# Substitutions in a minibinder against the UPF0225 protein HQ393_02595

Target, UPF0225 protein HQ393_02595 from Betaproteobacteria: MPVTSTVKAEPCPCGGAQYQQCCQPYHQGHRVETPEQLMRSRYSAYVLGLEDYLLASWHASTRPSQLDLNEEPKAKWLGLTVHHAESDGDQGVVSFVARYKVGGRAYRLSEHSRFVREEGRWFYVDGEVAES

Starting design, a 70-residue minibinder: QNPFAMLRQMRKNPDPMAALVMYHQMQARLDELRASPDAGSPAVQREIRDLEYAIREYEEYQRRLRRRRQ

In silico complex, binder last:
């Protein structure tokens, strides 16, 4: 007898292909290769509430002790637009706009984010709010 | 969650996504409490005052950071 399985096909929150072929491999431990891949996977992690992934991909010098992003009222993420991504050796930057809603109101975040690569792994360092 | 604990967490967080979401969560909670039927109770009024203080302190903190970067 053939065994049928149901695989949930979901668009990736970051705007890429389906989640299983976009950010899910990174959330499951596959190594990201670029600052843009890390930023997109972190955006998807914010959408999906994957706090352990966010902390693990954070550079230790800036890593917070915990995240409480699932407290009410929860943010509902509306989309991501990457404007610029660049790396030079072991340093990288990404500029993006994220849109979200909290308590029935919509907001935009424009950010310039910094990344470093150590021992072949990219880490998020910090970001600055930017004019969009 | 305690507004003062949230304020400390937002100031320490280098990721604007997390900090701004938390800031707007405080604003949304404040709006909710002000519209509540229980808004007049001492407990709700205390939470309103604590949220107003935390929001104001974070906004002032952000203004100071932006002045330093100019």
């Amino acid at each position: 007898m053939p065994v049928t399985s149901t695989v949930k096909a979901e668009p990736c929150p970051c705007g890429g292909a389906q989640y299983q072929q976009c950010c899910q491999p990174y959330h499951q431990g596959h190594r990201v290769e670029t600052p843009e891949q890390l930023m997109r996977s972190r955006y998807s992690a914010y959408v999906l509430g994957l706090e352990d992934y966010l902390l693990a991909s954070w550079h230790a010098s800036t890593r917070p002790s915990q995240l409480d992003l699932n407290e009410e009222p929860k943010a509902k993420w509306l989309g991501l637009t990457v404007h610029h991504a660049e790396s030079d050796g072991d340093q990288g930057v990404v500029s993006f706009v994220a849109r979200y809603k909290v308590g029935g109101r919509a907001y935009r975040l424009s950010e310039h984010s910094r990344f470093v690569r150590e021992e072949g792994r990219w880490f998020y360092v910090d970001g600055e709010v930017a004019e969009s | 969650q305690n507004p003062f604990a949230m304020l400390r967490q937002m100031r320490k967080n280098p990721d604007p996504m997390a900090a701004l979401v938390m800031y707007h969560q405080m604003q949304a909670r404040l709006d909710e409490l002000r519209a509540s039927p229980d808004a007049g109770s001492p407990a709700v009024q205390r939470e309103i005052r604590d949220l107003e203080y935390a929001i104001r302190e974070y906004e002032e903190y952000q203004r100071r950071l932006r002045r330093r970067r100019q």

The target site combined an aromatic and aliphatic surface (Tyr43, Tyr46, Trp77, Phe96, Tyr100, Leu109) with the charged Arg42 and Glu111, a strand from Tyr124 to Val129, and loop residues between Trp58 and Ala75. The binder met it mainly through its second helix and the loop leading into it. All structures and binding effects described here were model predictions, and experiments might show something different.

## Gln1 to Leu, Pro14 to Asp and Pro16 to Asp

Predicted binding for this candidate showed a large loss against the starting design, the initial running best. Binder Pro14 had rested on target Trp58, Thr62 and Asp126, and Pro16 on a patch including target Glu111 and Glu128. No reliable pose emerged. Placing aspartates beside acidic residues plausibly caused repulsion, though no substitution was isolated.

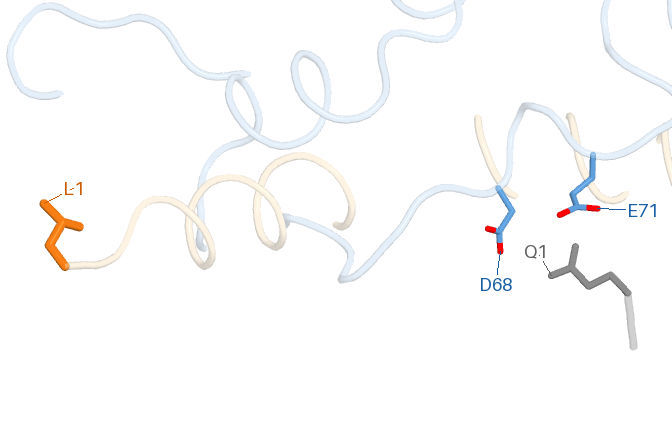
Gln1 to Leu, overlaid on the earlier pose near target Asp68 and Glu71, with the old side chain gray, the new one orange and target residues blue. Each close-up shows one of several predicted models, with close polar atoms joined by dashes; the text goes by what most predictions agree on, which may be fewer bonds.

## Gln9 to Leu, Val21 to Phe and Gln25 to Phe

These substitutions produced much looser predicted binding than the running best. Binder Val21 had fitted against target Ala75, Trp77 and Tyr100, while Gln25 hydrogen-bonded to the target backbone at Glu71 and Pro73. Phenylalanine could not supply those bonds and may have crowded position 21, but the candidate's placement was too uncertain to tell.

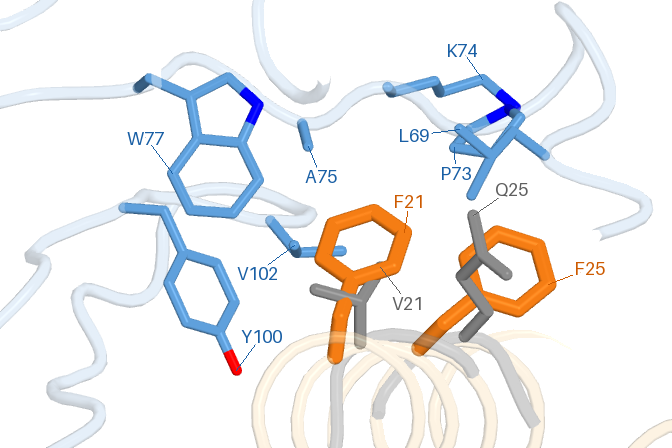
Val21 to Phe and Gln25 to Phe, with target Pro73, Ala75, Trp77 and Tyr100.

## Val21 to Trp

Val21 to Trp alone probably impaired binding, according to the prediction. Valine's packing on target Ala75, Trp77 and Tyr100 gave way to an uncertain pose, suggesting too little room for an indole ring.

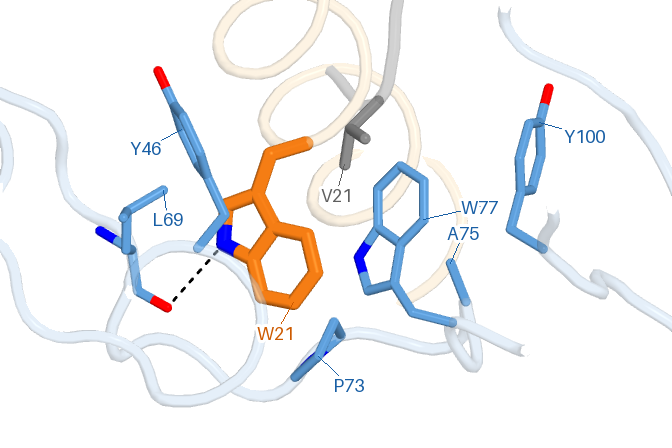
Val21 to Trp, with target Ala75, Trp77 and Tyr100.

## His24 to Asn and Arg66 to His

For this pair, the computed result was a loss of binding relative to the running best. Binder His24 had hydrogen-bonded to target Tyr100 and lain against Val102 and Tyr107, whereas binder Arg66 only grazed target Val129. Losing the ring at position 24 seemed the likelier cause, although the substitutions came together and yielded no dependable structure.

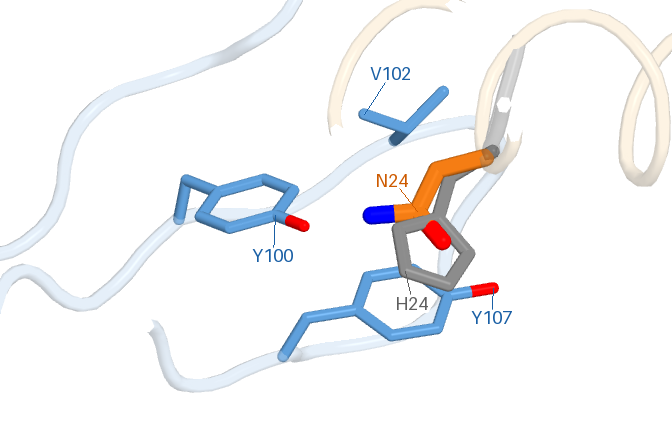
His24 to Asn, overlaid on the earlier pose, with target Tyr100, Val102 and Tyr107.

## Val21 to Tyr

Val21 to Tyr produced looser modelled binding than the running best. As with tryptophan, the binder could not be placed with confidence. The space beside target Trp77 and Tyr100 apparently suited compact valine better than another aromatic ring.

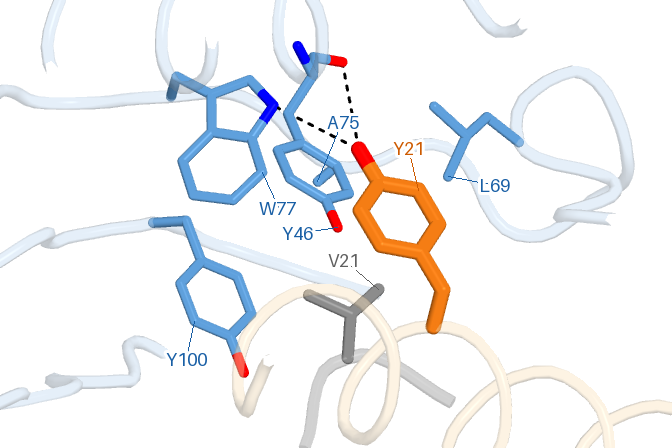
Val21 to Tyr, with target Ala75, Trp77 and Tyr100.

## Asp15 to Leu and His24 to Asp

This pair was predicted to impair binding severely. Binder Asp15 had formed a salt bridge with target Arg42 and hydrogen bonds with Tyr46 and Tyr124, none of which a leucine side chain could make. Aspartate at binder position 24 also removed the ring beside target Tyr100. Either loss could have mattered, and the pose was unresolved.

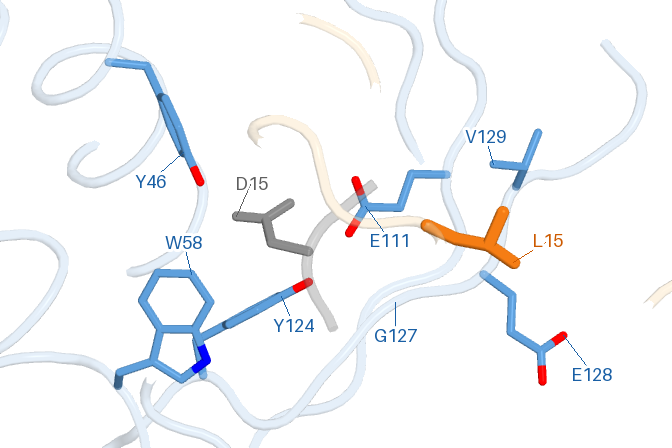
Asp15 to Leu, overlaid on the earlier pose, with target Tyr46, Trp58, Glu111 and Tyr124.

## Ala18 to Tyr

Predicted binding for Ala18 to Tyr showed a large gain, and this candidate became the running best. Alanine had reached only target Tyr46; tyrosine kept that contact and extended to Leu67 and Leu69, probably burying hydrophobic surface that a methyl group left uncovered. Elsewhere, binder Met6 and Gln25 gained packing on target Glu71, and binder Asn13 on target Trp58.

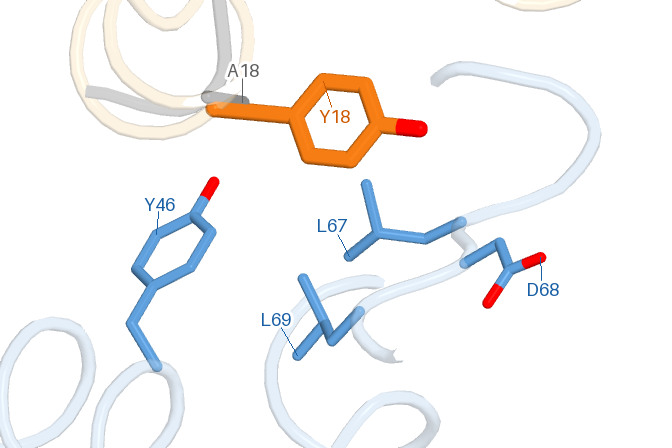
Ala18 to Tyr, with target Tyr46, Leu67, Asp68 and Leu69.

## Pro14 to Leu, Pro16 to Val and Met17 to Glu

Together these produced far looser predicted binding than the running best. Binder Met17 had nestled among target Tyr43, Tyr46, Trp77, Phe96 and Leu109. In a shifted pose, the glutamate instead paired with target Arg42, close to the like-charged Glu111, and binder Asp15 lost its own bridge to Arg42. Binder Val16 moved onto target Trp58, Tyr124 and Asp126, while binder Leu14 made no lasting contact. A charge probably suited the hydrophobic pocket poorly, but removing the prolines may also have contributed.

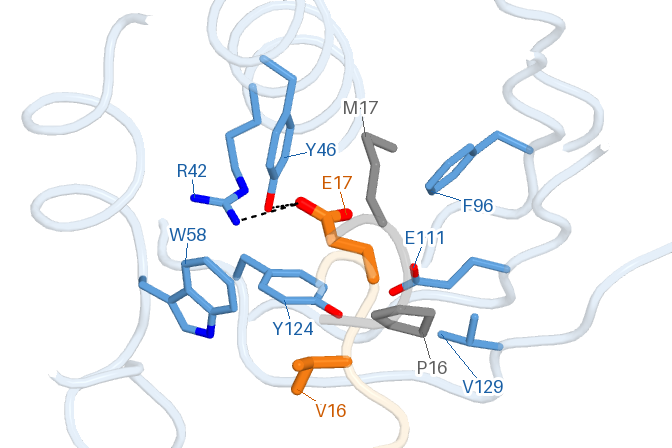
Met17 to Glu and Pro16 to Val, with target Arg42, Tyr46, Trp58, Glu111 and Tyr124.

## Gln9 to Met

Gln9 to Met made essentially no difference to expected binding and was not kept. Glutamine had brushed target Gln66, and methionine only skimmed Gln66 and Asp68, consistent with a peripheral position.

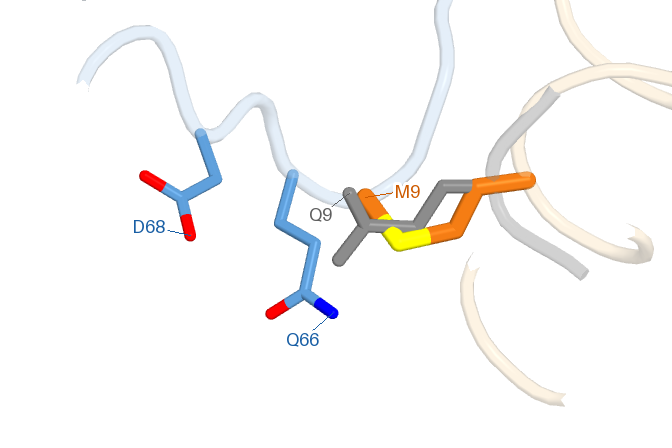
Gln9 to Met, with target Gln66 and Asp68.

## Met17 to Tyr, Glu32 to Phe and Arg69 to Lys

Modelled binding for this candidate fell far below the running best. No trustworthy pose remained. A rigid, hydroxyl-bearing ring may have fitted poorly where methionine had lain against target Trp77 and Phe96. However, binder Arg69 had formed a salt bridge with target Glu128, and binder Glu32 had lightly touched target Pro73, so the cause stayed open.

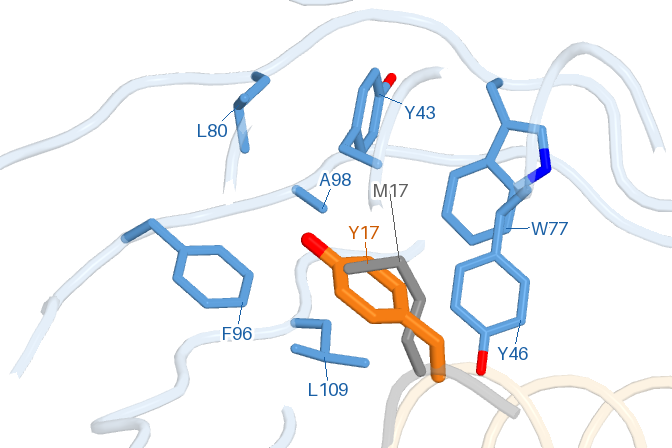
Met17 to Tyr, with target Tyr43, Tyr46, Trp77, Phe96 and Leu109.

## Tyr18 to Met

Tyr18 to Met produced roughly equivalent predicted binding, so tyrosine stayed. Methionine still covered target Tyr46 and Leu69, while binder Asp15 picked up target Leu67. This suggested that hydrophobic reach mattered more at position 18 than aromaticity.

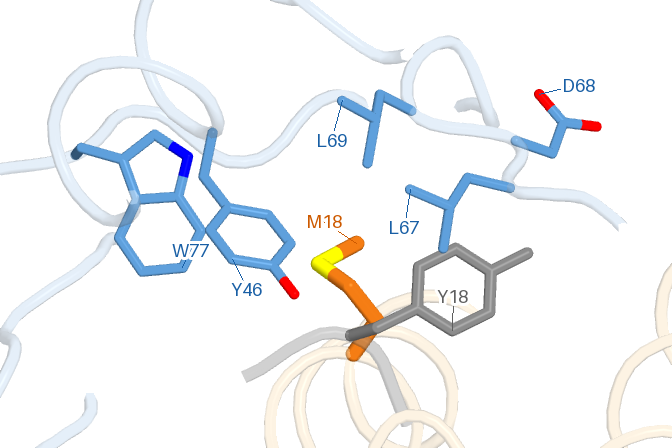
Tyr18 to Met, with target Tyr46, Leu67 and Leu69.

## Gln1 to Ser and Phe4 to Leu

This pair was predicted to improve binding and was carried forward. Binder Ser1 retained a hydrogen bond to target Glu71 and also engaged it through the backbone, while binder Tyr18 gained a hydrogen bond to the backbone of target Asp68. Neither residue at binder position 4 touched the target consistently, but an indirect contribution through the first helix could not be excluded.

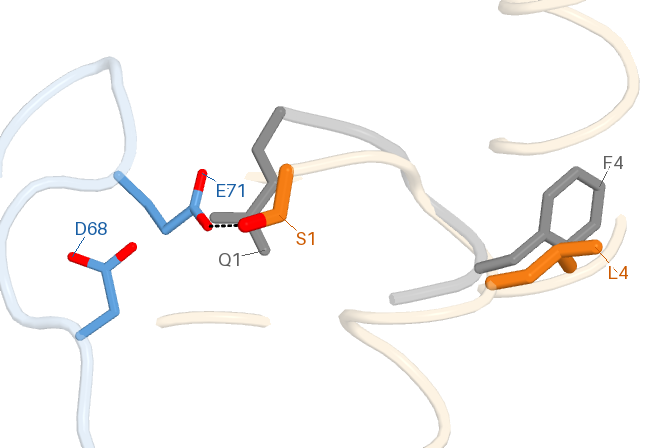
Gln1 to Ser and Phe4 to Leu, with target Asp68 and Glu71.

## Pro16 to Val, Val21 to Met and His24 to Met

The computed result for this candidate was a large loss of binding against the running best. The substitutions disturbed binder Pro16 on target Leu109 and Val129, binder Val21 on target Trp77, and the hydrogen bond from binder His24 to target Tyr100. Without a credible pose, their effects could not be separated.

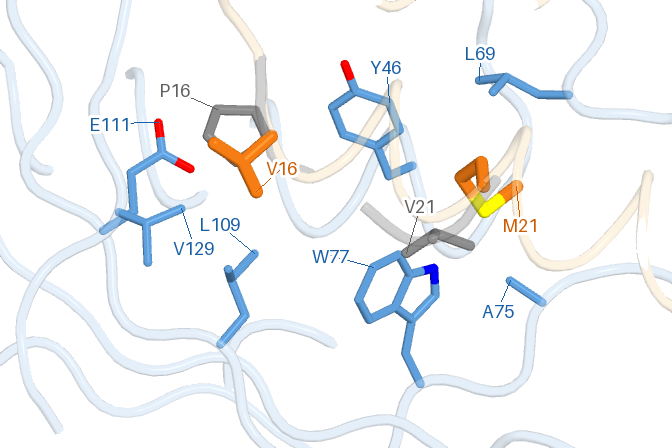
Pro16 to Val and Val21 to Met, with target Trp77, Leu109, Glu111 and Val129.

## Pro14 to Ser

Pro14 to Ser produced modelled binding about equal to the running best, and proline was retained. Serine preserved the backbone's hydrogen bonds to target Tyr124 and Gly127, and traded packing on Trp58 for hydrogen bonds to Trp58 and the Val125 backbone. Backbone placement therefore seemed more important than the proline ring.

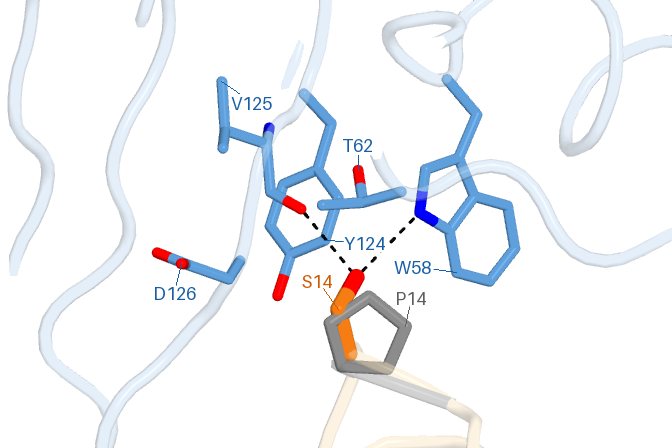
Pro14 to Ser, with target Trp58, Thr62, Tyr124, Val125 and Asp126.

## Arg11 to Glu, Asn13 to Thr and Met22 to Gln

These substitutions improved expected binding, and all entered the running best. Binder Thr13 kept target Trp58 and added Pro64. Binder Gln22 exchanged methionine's packing on target Glu71 for a hydrogen bond to the Asp68 backbone, and binder Gln9 gained one to the backbone of target Gln66. Binder position 11 still had no stable contact. A better grip on the target loop may have outweighed some lost packing at binder His24 and Gln25, though no single substitution could be credited.

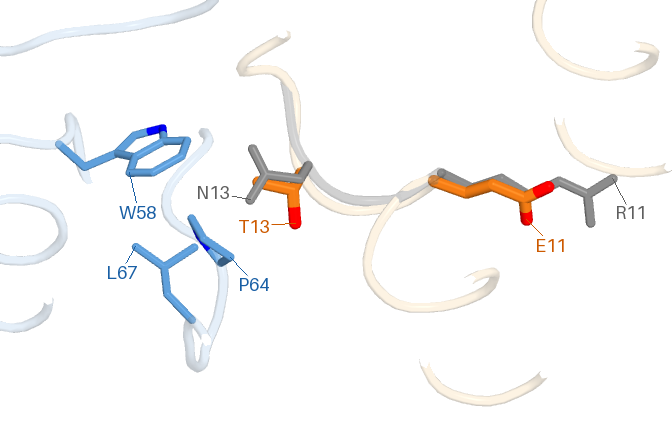
Asn13 to Thr and Arg11 to Glu, with target Trp58, Pro64 and Leu67.

## Pro14 to Leu, Met17 to Phe and Tyr18 to Ile

Predicted binding for this candidate showed a loss relative to the running best. Binder Phe17 still occupied the pocket, reaching target Ala98 but not Tyr43. Binder Leu14 let go of the target strand, Ile18 lacked tyrosine's contacts with target Asp68 and Leu69, and binder Asp15 lost its bridge to target Arg42. Any of these changes could have contributed.

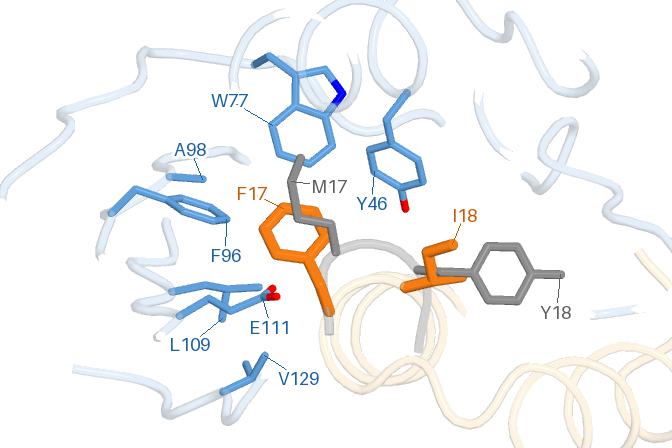
Met17 to Phe and Tyr18 to Ile, with target Tyr46, Trp77, Phe96, Ala98 and Leu109.

## Gln9 to His and Ala28 to Lys

This pair produced much looser computed binding than the running best. Binder His9 lay against target Trp58 and Pro64 instead of bonding to the Gln66 backbone, and binder Lys28 reached target Val102 and Gly103 instead of Pro73. Binder Ser1 and Met6 lost contacts with target Glu71, and binder Thr13 with target Trp58. Histidine may have displaced its neighbors, but the contacts did not clearly explain so large a loss.

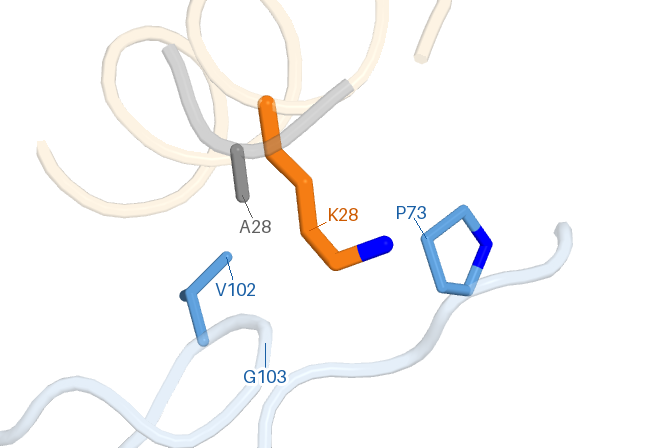
Ala28 to Lys, with target Pro73, Val102 and Gly103.

## The final design and what the predictions favored

The best design overall combined Gln1 to Ser, Phe4 to Leu, Arg11 to Glu, Asn13 to Thr, Ala18 to Tyr and Met22 to Gln. Its predicted binding was far better than the starting design's, and its interface was modelled with confidence.

Final design: SNPLAMLRQMEKTPDPMYALVQYHQMQARLDELRASPDAGSPAVQREIRDLEYAIREYEEYQRRLRRRRQ

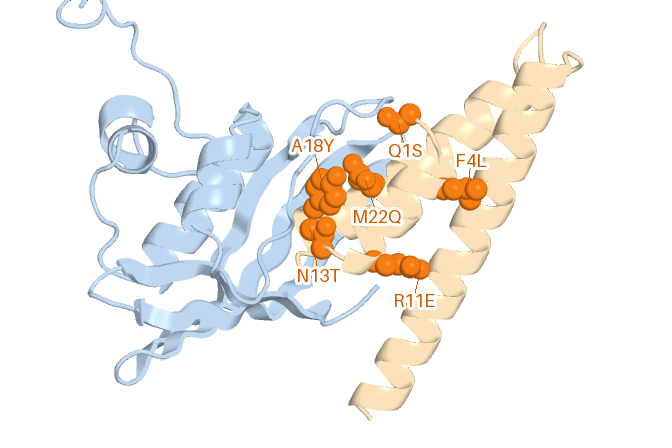
The final complex, with the target pale blue, the binder pale orange and side chains that differ from the start as orange spheres.

The predictions favored an interface carried by binder positions 14 to 18, 21 and 24. At position 14, proline or serine held the backbone against target Tyr124 and Gly127. Binder Asp15 supplied a carboxylate for target Arg42, Pro16 a compact ring against target Leu109 and Val129, and Met17 a flexible hydrophobic chain for the aromatic pocket. Binder His24 offered target Tyr100 a hydrogen-bonding ring. Support for these last four came from contacts and combined substitutions only.

Single substitutions gave the firmest guidance: a long hydrophobic side chain, tyrosine or methionine, at position 18 to span target Tyr46 and Leu69, and compact valine at position 21. Around this core, the predictions favored designs with neutral polar side chains along the target loop from Pro64 to Pro73. They disfavored bulky aromatics at position 21 and, with less certain attribution, acids at positions 14, 16 and 17, leucine at position 14, and changes that broke the salt bridge between binder Asp15 and target Arg42.